The target was ribosomal silencing factor RsfS from Spirochaetota.

Target sequence: MSDAGTKQLVAEIARFITDHKGKDPVVIDVSEQAGWTDFFVVATVMSLGHLKGITRELWSFLKERNVEVFNRHKGVAGDGWELIDCGSIIIHLMSEELRDFYALEKLWHKGEKVDFLKVALEDKEPLV

Starting nanobody (VHH), numbered sequentially rather than by an antibody scheme: EVQLVESGGGLVQAGGSLRLSCVASGITISNVIMAWYRQPPGNERDWVATILAGFTFYADSVKGRFTVSRDNAKNTLYLQMNSLEPEDTATYYCWDMRNNIWGQGTLVTVSS

All structures and binding outcomes here were predicted, and none was tested experimentally.

## Mutant 1

L52→I + G54→N + R98→L + N99→D was predicted to bind better than the starting design and became the incumbent. In CDR2, I52 kept target W81 but traded F40 and H92 for W36, while N54 settled against target G75. In CDR3, L98 added target K106 to the L107 contact, and position 99 stayed out of the interface. Leucine may have suited those aliphatic side chains better than arginine, but no single change could be credited.

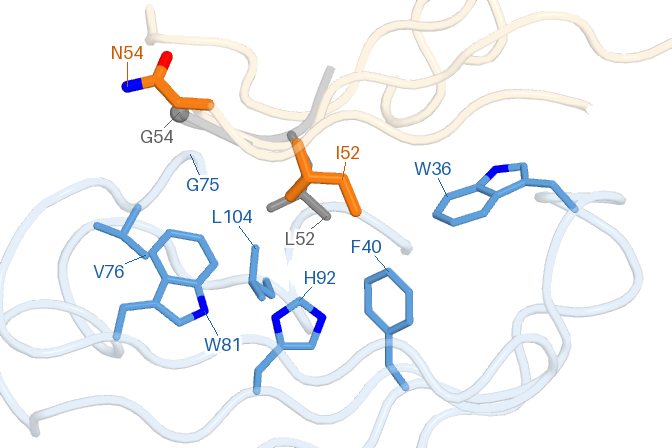
L52→I and G54→N near target W36, G75 and W81, with old side chains in gray, new ones in orange and target residues in blue. Throughout, dashed lines are the polar contacts of just the one model drawn; some don't hold up in repeat predictions, and the text doesn't count them.

## Mutant 2

With T28→S + V32→I + N54→V + L98→Q, predicted binding was about the same, and the incumbent stayed. Neither CDR1 position held a steady contact before or after. V54 lay against target A77 instead of G75, and Q98 kept only target L107. Gains elsewhere, including a hydrogen bond from binder N31 to the backbone of target F101, may have offset that loss.

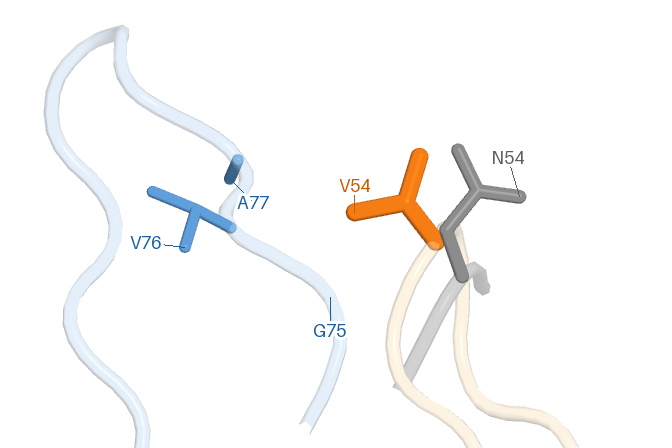
N54→V beside target G75, V76 and A77.

## Mutant 3

The reversion I52→L was predicted to be neutral and was not kept. Leucine held target W81 and gave up W36, while binder N31 and I33 picked up target Y102 and L104, respectively. Either isomer seemed to fit this aromatic patch.

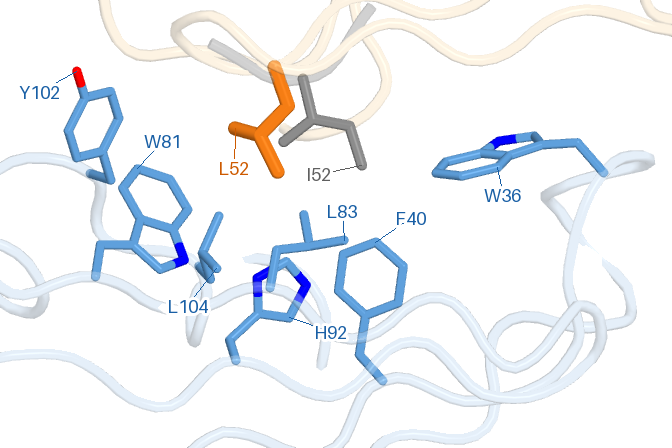
I52→L among target W36, F40, W81 and L83.

## Mutant 4

I33→M + T50→Y + F57→W + M97→V was predicted to impair binding severely. The nanobody adopted a different pose, with M33 leaving target F40 for W81, L83 and H92. Y50 lost threonine's hydrogen bond to target W36, W57 only grazed target W81, and V97 no longer met target A34. The two larger aromatics may have crowded the site around W36.

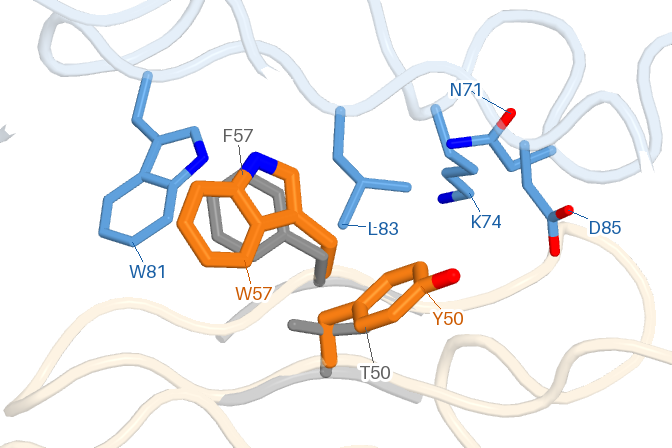
F57→W and T50→Y near target W81, L83 and D85, with the old binder laid onto the new pose.

## Mutant 5

Predicted affinity was much lower for T50→S + I52→V + A53→V + N54→D, all in CDR2. S50 still touched target W36 but without the hydrogen bond, V52 exchanged target W81 for L83, and D54 lost target G75. V53 added target Y102. Smaller side chains at 50 and 52 may have loosened the fit, though their effects were not isolated.

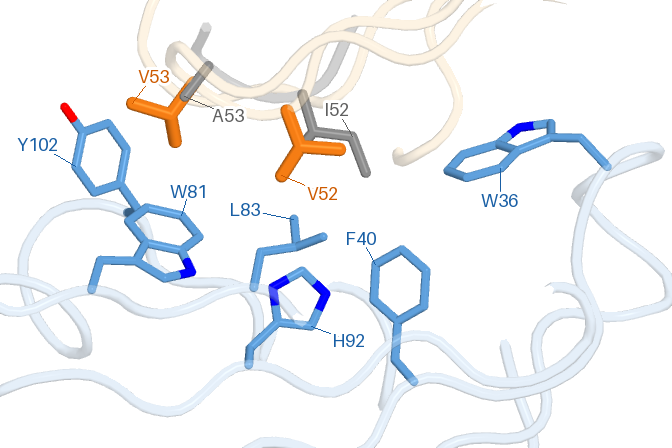
I52→V and A53→V near target W36, W81, L83 and Y102.

## Mutant 6

N54→Y left predicted binding essentially unchanged and was not adopted. Asparagine had rested on target G75, whereas tyrosine only brushed V76 and D79, and binder F55 lost target V76. Position 54 appeared to be a tolerant site at the rim.

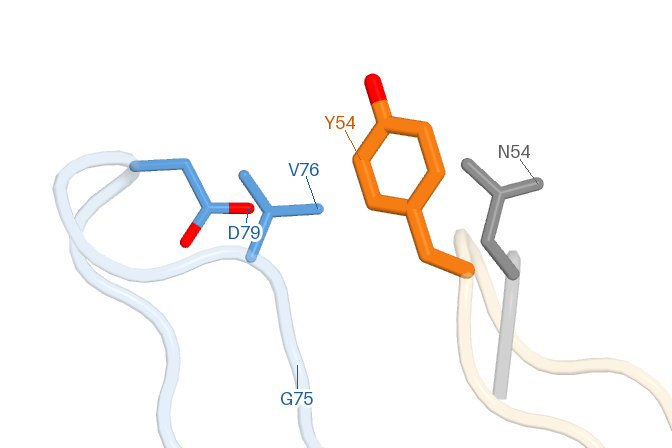
N54→Y beside target G75, V76 and D79.

## Mutant 7

I33→Q, in CDR1, was predicted to bind worse. Isoleucine had packed against target F40, and glutamine contacted L107 instead. A polar amide was probably a poor substitute for a branched hydrocarbon beside that ring.

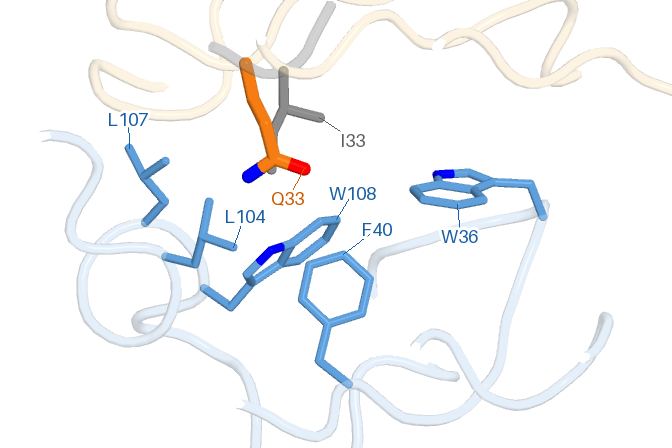
I33→Q near target F40, L104 and L107.

## Mutant 8

L98→M was predicted to improve binding, and this mutant became the incumbent. Methionine retained target K106 and L107 and also reached L104, plausibly because its unbranched, flexible chain could extend along the hydrophobic surface. Binder N31 also gained target Y102, and binder F55 gained target A77.

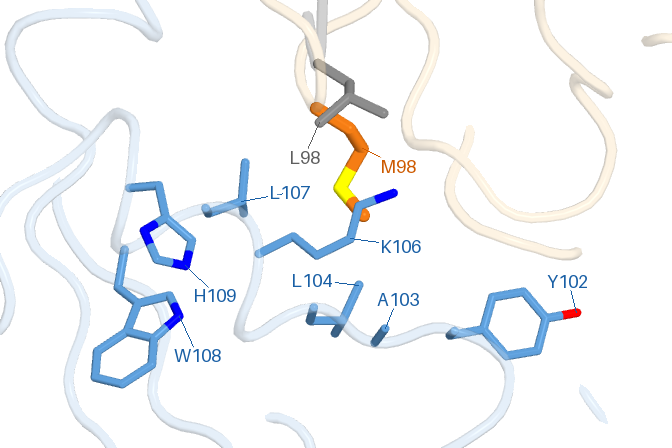
L98→M beside target L104, K106 and L107.

## Mutant 9

For Y58→F, predicted affinity was about the same, so tyrosine stayed. This CDR2 residue had only skimmed target R72, and phenylalanine found no lasting partner, suggesting that the hydroxyl mattered little. Binder N31 lost target Y102 at no evident cost.

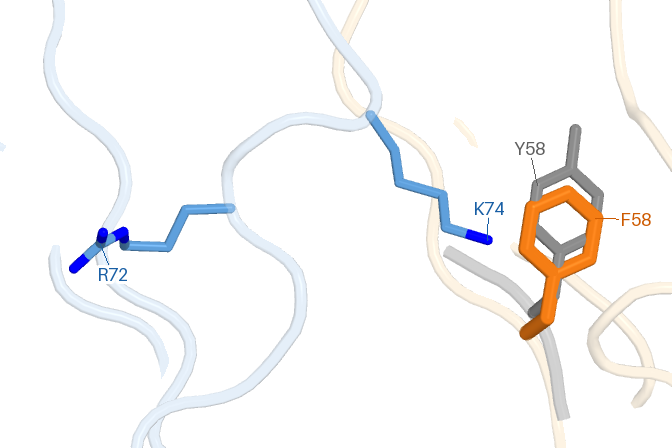
Y58→F near target R72 and K74.

## Mutant 10

N31→L + A53→G + N54→D + M98→R was predicted to be strongly deleterious. L31 kept target F101 but lost Y102, G53 hardly reached target W81 and Y102, and D54 made no stable contact. R98 retained target L107 but not L104 or K106. Thinner packing in all three loops probably outweighed new contacts from binder I52 and M97.

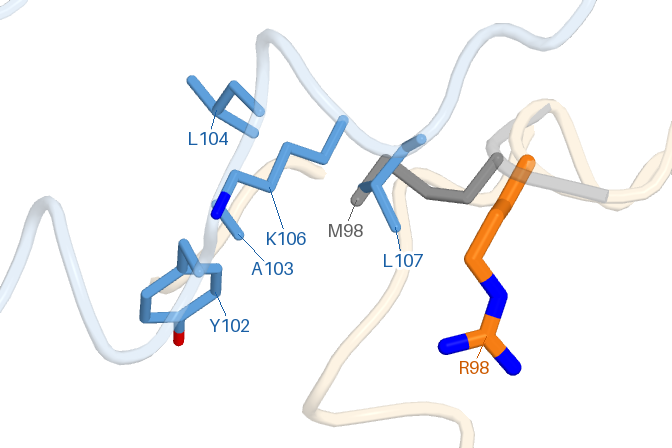
M98→R beside target L104, K106 and L107.

## Mutant 11

N54→Q was predicted to be neutral, and the incumbent was retained. Glancing contacts with target K74, G75 and V76 gave way to an equally faint one with D79, and binder F55 lost target A77. Again, little seemed to depend on position 54.

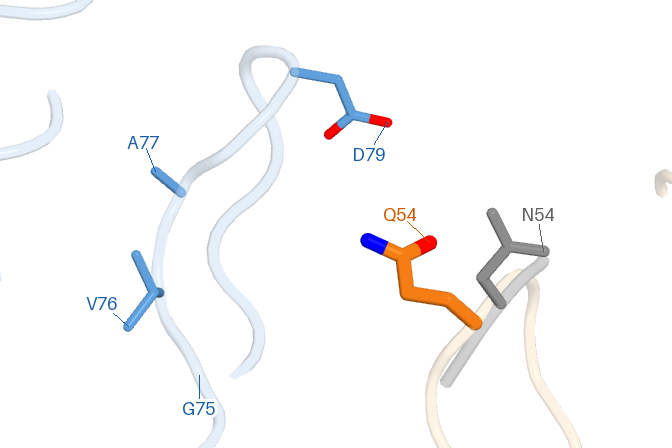
N54→Q near target G75, V76, A77 and D79.

## Mutant 12

Predicted binding was much weaker with F55→L. The CDR2 phenylalanine had lain against target A77, W81 and L83, while leucine only grazed N71, K74, V76 and L83. Binder A53 and M97 also lost target Y102 and A34, respectively. Hydrophobicity alone was apparently insufficient without the ring's size and flat face.

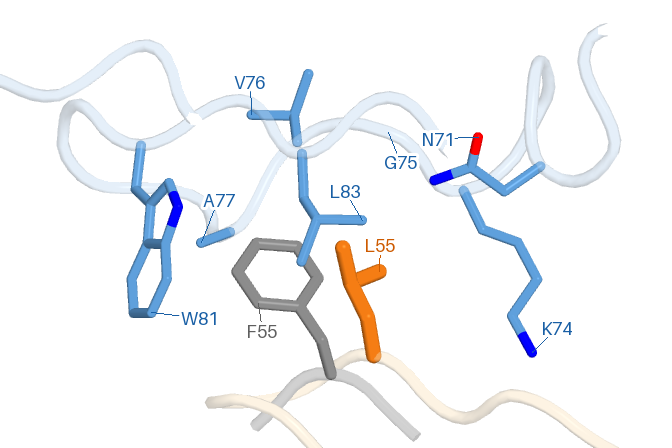
F55→L among target N71, A77, W81 and L83.

## Mutant 13

S30→M + N31→F + F55→S + T56→S was predicted to bind far worse. No reliable pose emerged, so the new contacts were unknown. Removing the F55 ring from target W81 and L83 was a likely contributor, given mutant 12.

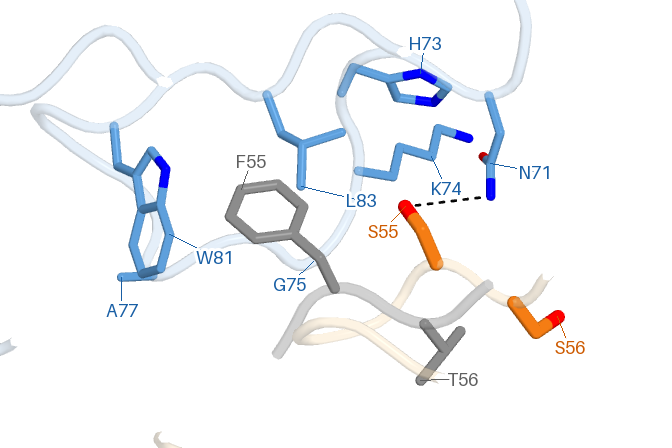
F55→S and T56→S with target K74, A77, W81 and L83.

## Mutant 14

For F55→R + T56→E + F57→V + M98→F, predicted affinity was far lower. The pose shifted, with R55 forming a salt bridge to target D85 and F98 settling among target W81, H92, M94, Y102 and L104. These gains apparently could not make up for the losses: E56 lacked the backbone hydrogen bond to target K74, V57 scarcely reached target W36, and binder I33 and I52 left target F40 and W81.

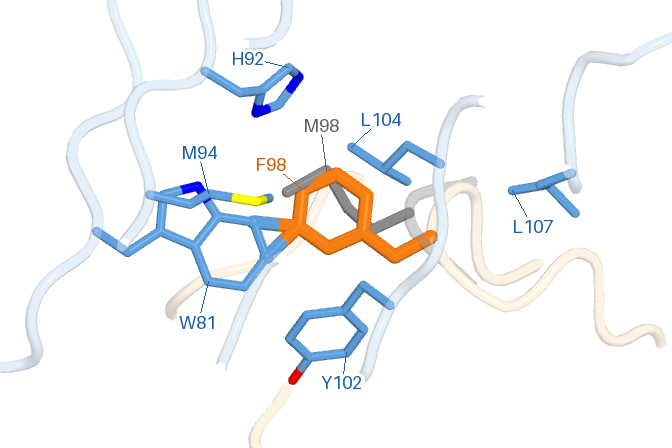
M98→F near target W81, H92, Y102 and L104, with the old binder laid onto the new pose.

## Mutant 15

I33→M + A53→G + N54→L + F55→L was predicted to impair binding greatly. The incumbent had used these positions to cover target F40, W81, L83 and Y102, but the mutant could not be placed with confidence. F55→L had been very costly alone and may have been enough to explain this.

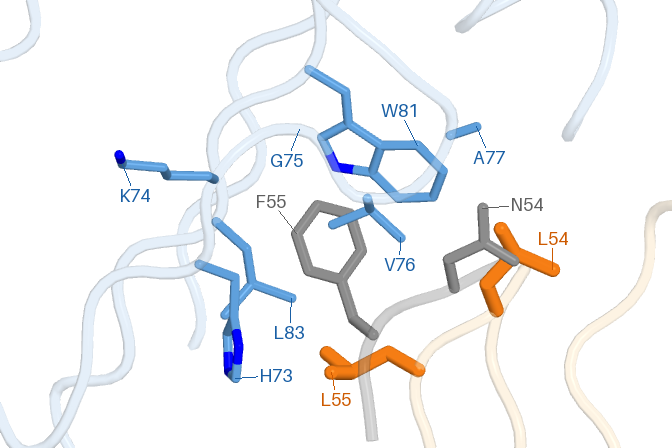
F55→L and N54→L with target G75, A77, W81 and L83.

## Mutant 16

T56→V, in CDR2, was predicted to be deleterious. The backbone hydrogen bond to target K74 survived the swap of hydroxyl for methyl. Binder N31 lost target Y102, but that had been harmless in mutant 9, so the contacts did not explain the result.

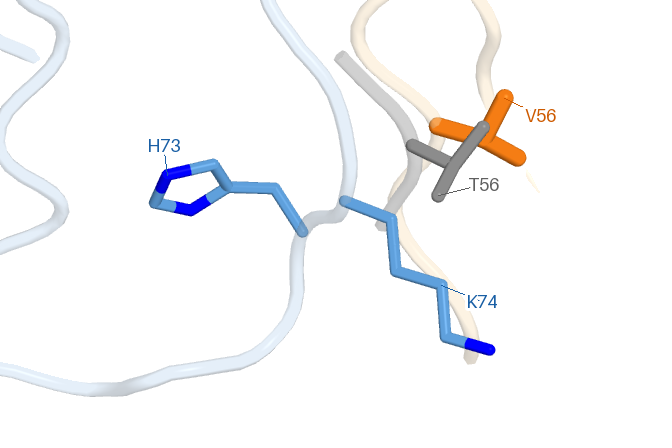
T56→V beside target H73 and K74.

## Mutant 17

With F57→K, predicted binding was stronger, and the change was carried forward. Phenylalanine had packed against target W36, H73, L83 and D85. Lysine kept W36 and D85 and formed a salt bridge with the latter, probably suiting this spot by offering methylenes to the ring and a positive charge to the carboxylate. Nearby, binder F55 gained target N71 and D85 and lost A77.

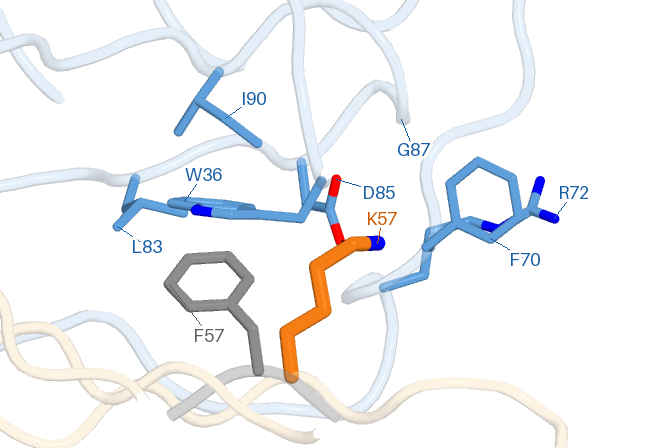
F57→K near target W36, L83 and D85.

## Mutant 18

T50→R + F55→Y + W95→Y + M97→Y was predicted to bind much worse. In the incumbent, T50, W95 and M97 had covered target V30, Q33, A34 and W36. The mutant had no trustworthy pose, so crowding by R50 and Y97 remained only a possible cause.

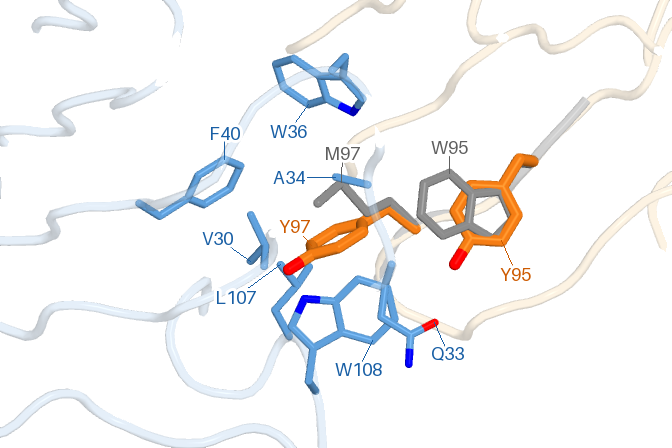
M97→Y and W95→Y near target V30, Q33, A34 and W36, with the mutant laid onto the earlier design's pose.

## Mutant 19

Predicted affinity was lower after F55→N. Asparagine touched target F70 and hydrogen-bonded to D85, but lost the packing against N71 and L83. The pose shifted, taking binder N31, I33 and I52 off target F101, F40 and W81, respectively. The ring therefore seemed to help hold the whole nanobody in position.

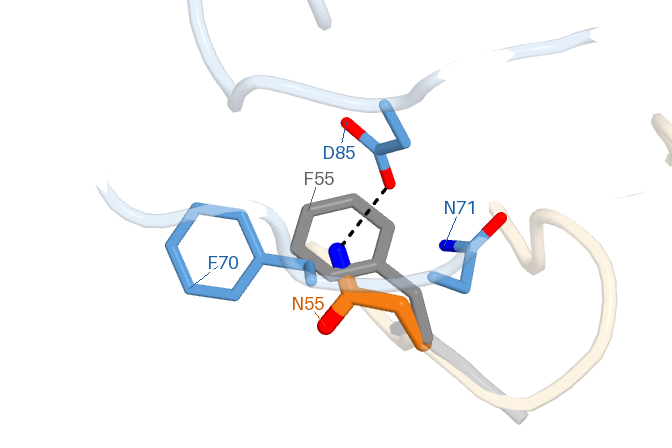
F55→N near target F70, N71 and D85, with the old binder laid onto the new pose.

## Final design

Mutant 17 was the best design overall, carrying L52→I + G54→N + F57→K + R98→M + N99→D relative to the start. It was predicted to bind far better than the starting nanobody, and its interface was modelled with confidence.

Final sequence: EVQLVESGGGLVQAGGSLRLSCVASGITISNVIMAWYRQPPGNERDWVATIIANFTKYADSVKGRFTVSRDNAKNTLYLQMNSLEPEDTATYYCWDMMDNIWGQGTLVTVSS

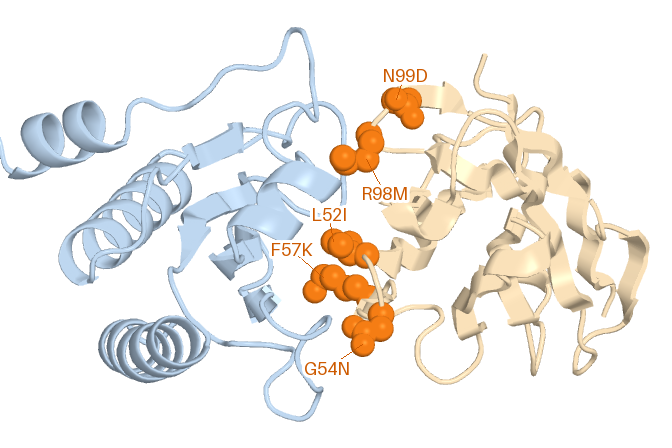
The final complex, with the target in pale blue, the binder in pale orange and side chains that differ from the start as orange spheres.

## What the predictions favored

The predictions favored a largely hydrophobic binder surface with a well-placed positive charge. In CDR2, that meant phenylalanine at 55 against target L83, lysine at 57 paired with target D85, and isoleucine or leucine at 52 against target W81. Isoleucine was preferred at 33, on target F40, and methionine at 98, along target L104 and L107.

Binder W47, T50 and M97 covered target W36, binder Y37 and W95 held target A34, and binder N31 and A53 met target F101 and W81. None of these was changed alone, so their requirements were less certain. Position 54 tolerated tyrosine and glutamine, and 58 tolerated phenylalanine.

The predictions argued against replacing F55, even with leucine, and against glutamine at 33 or valine at 56. Bulky residues at 50, glycine at 53 and aspartate at 54 were also suspect, although they appeared only alongside other changes in mutants with much weaker predicted binding.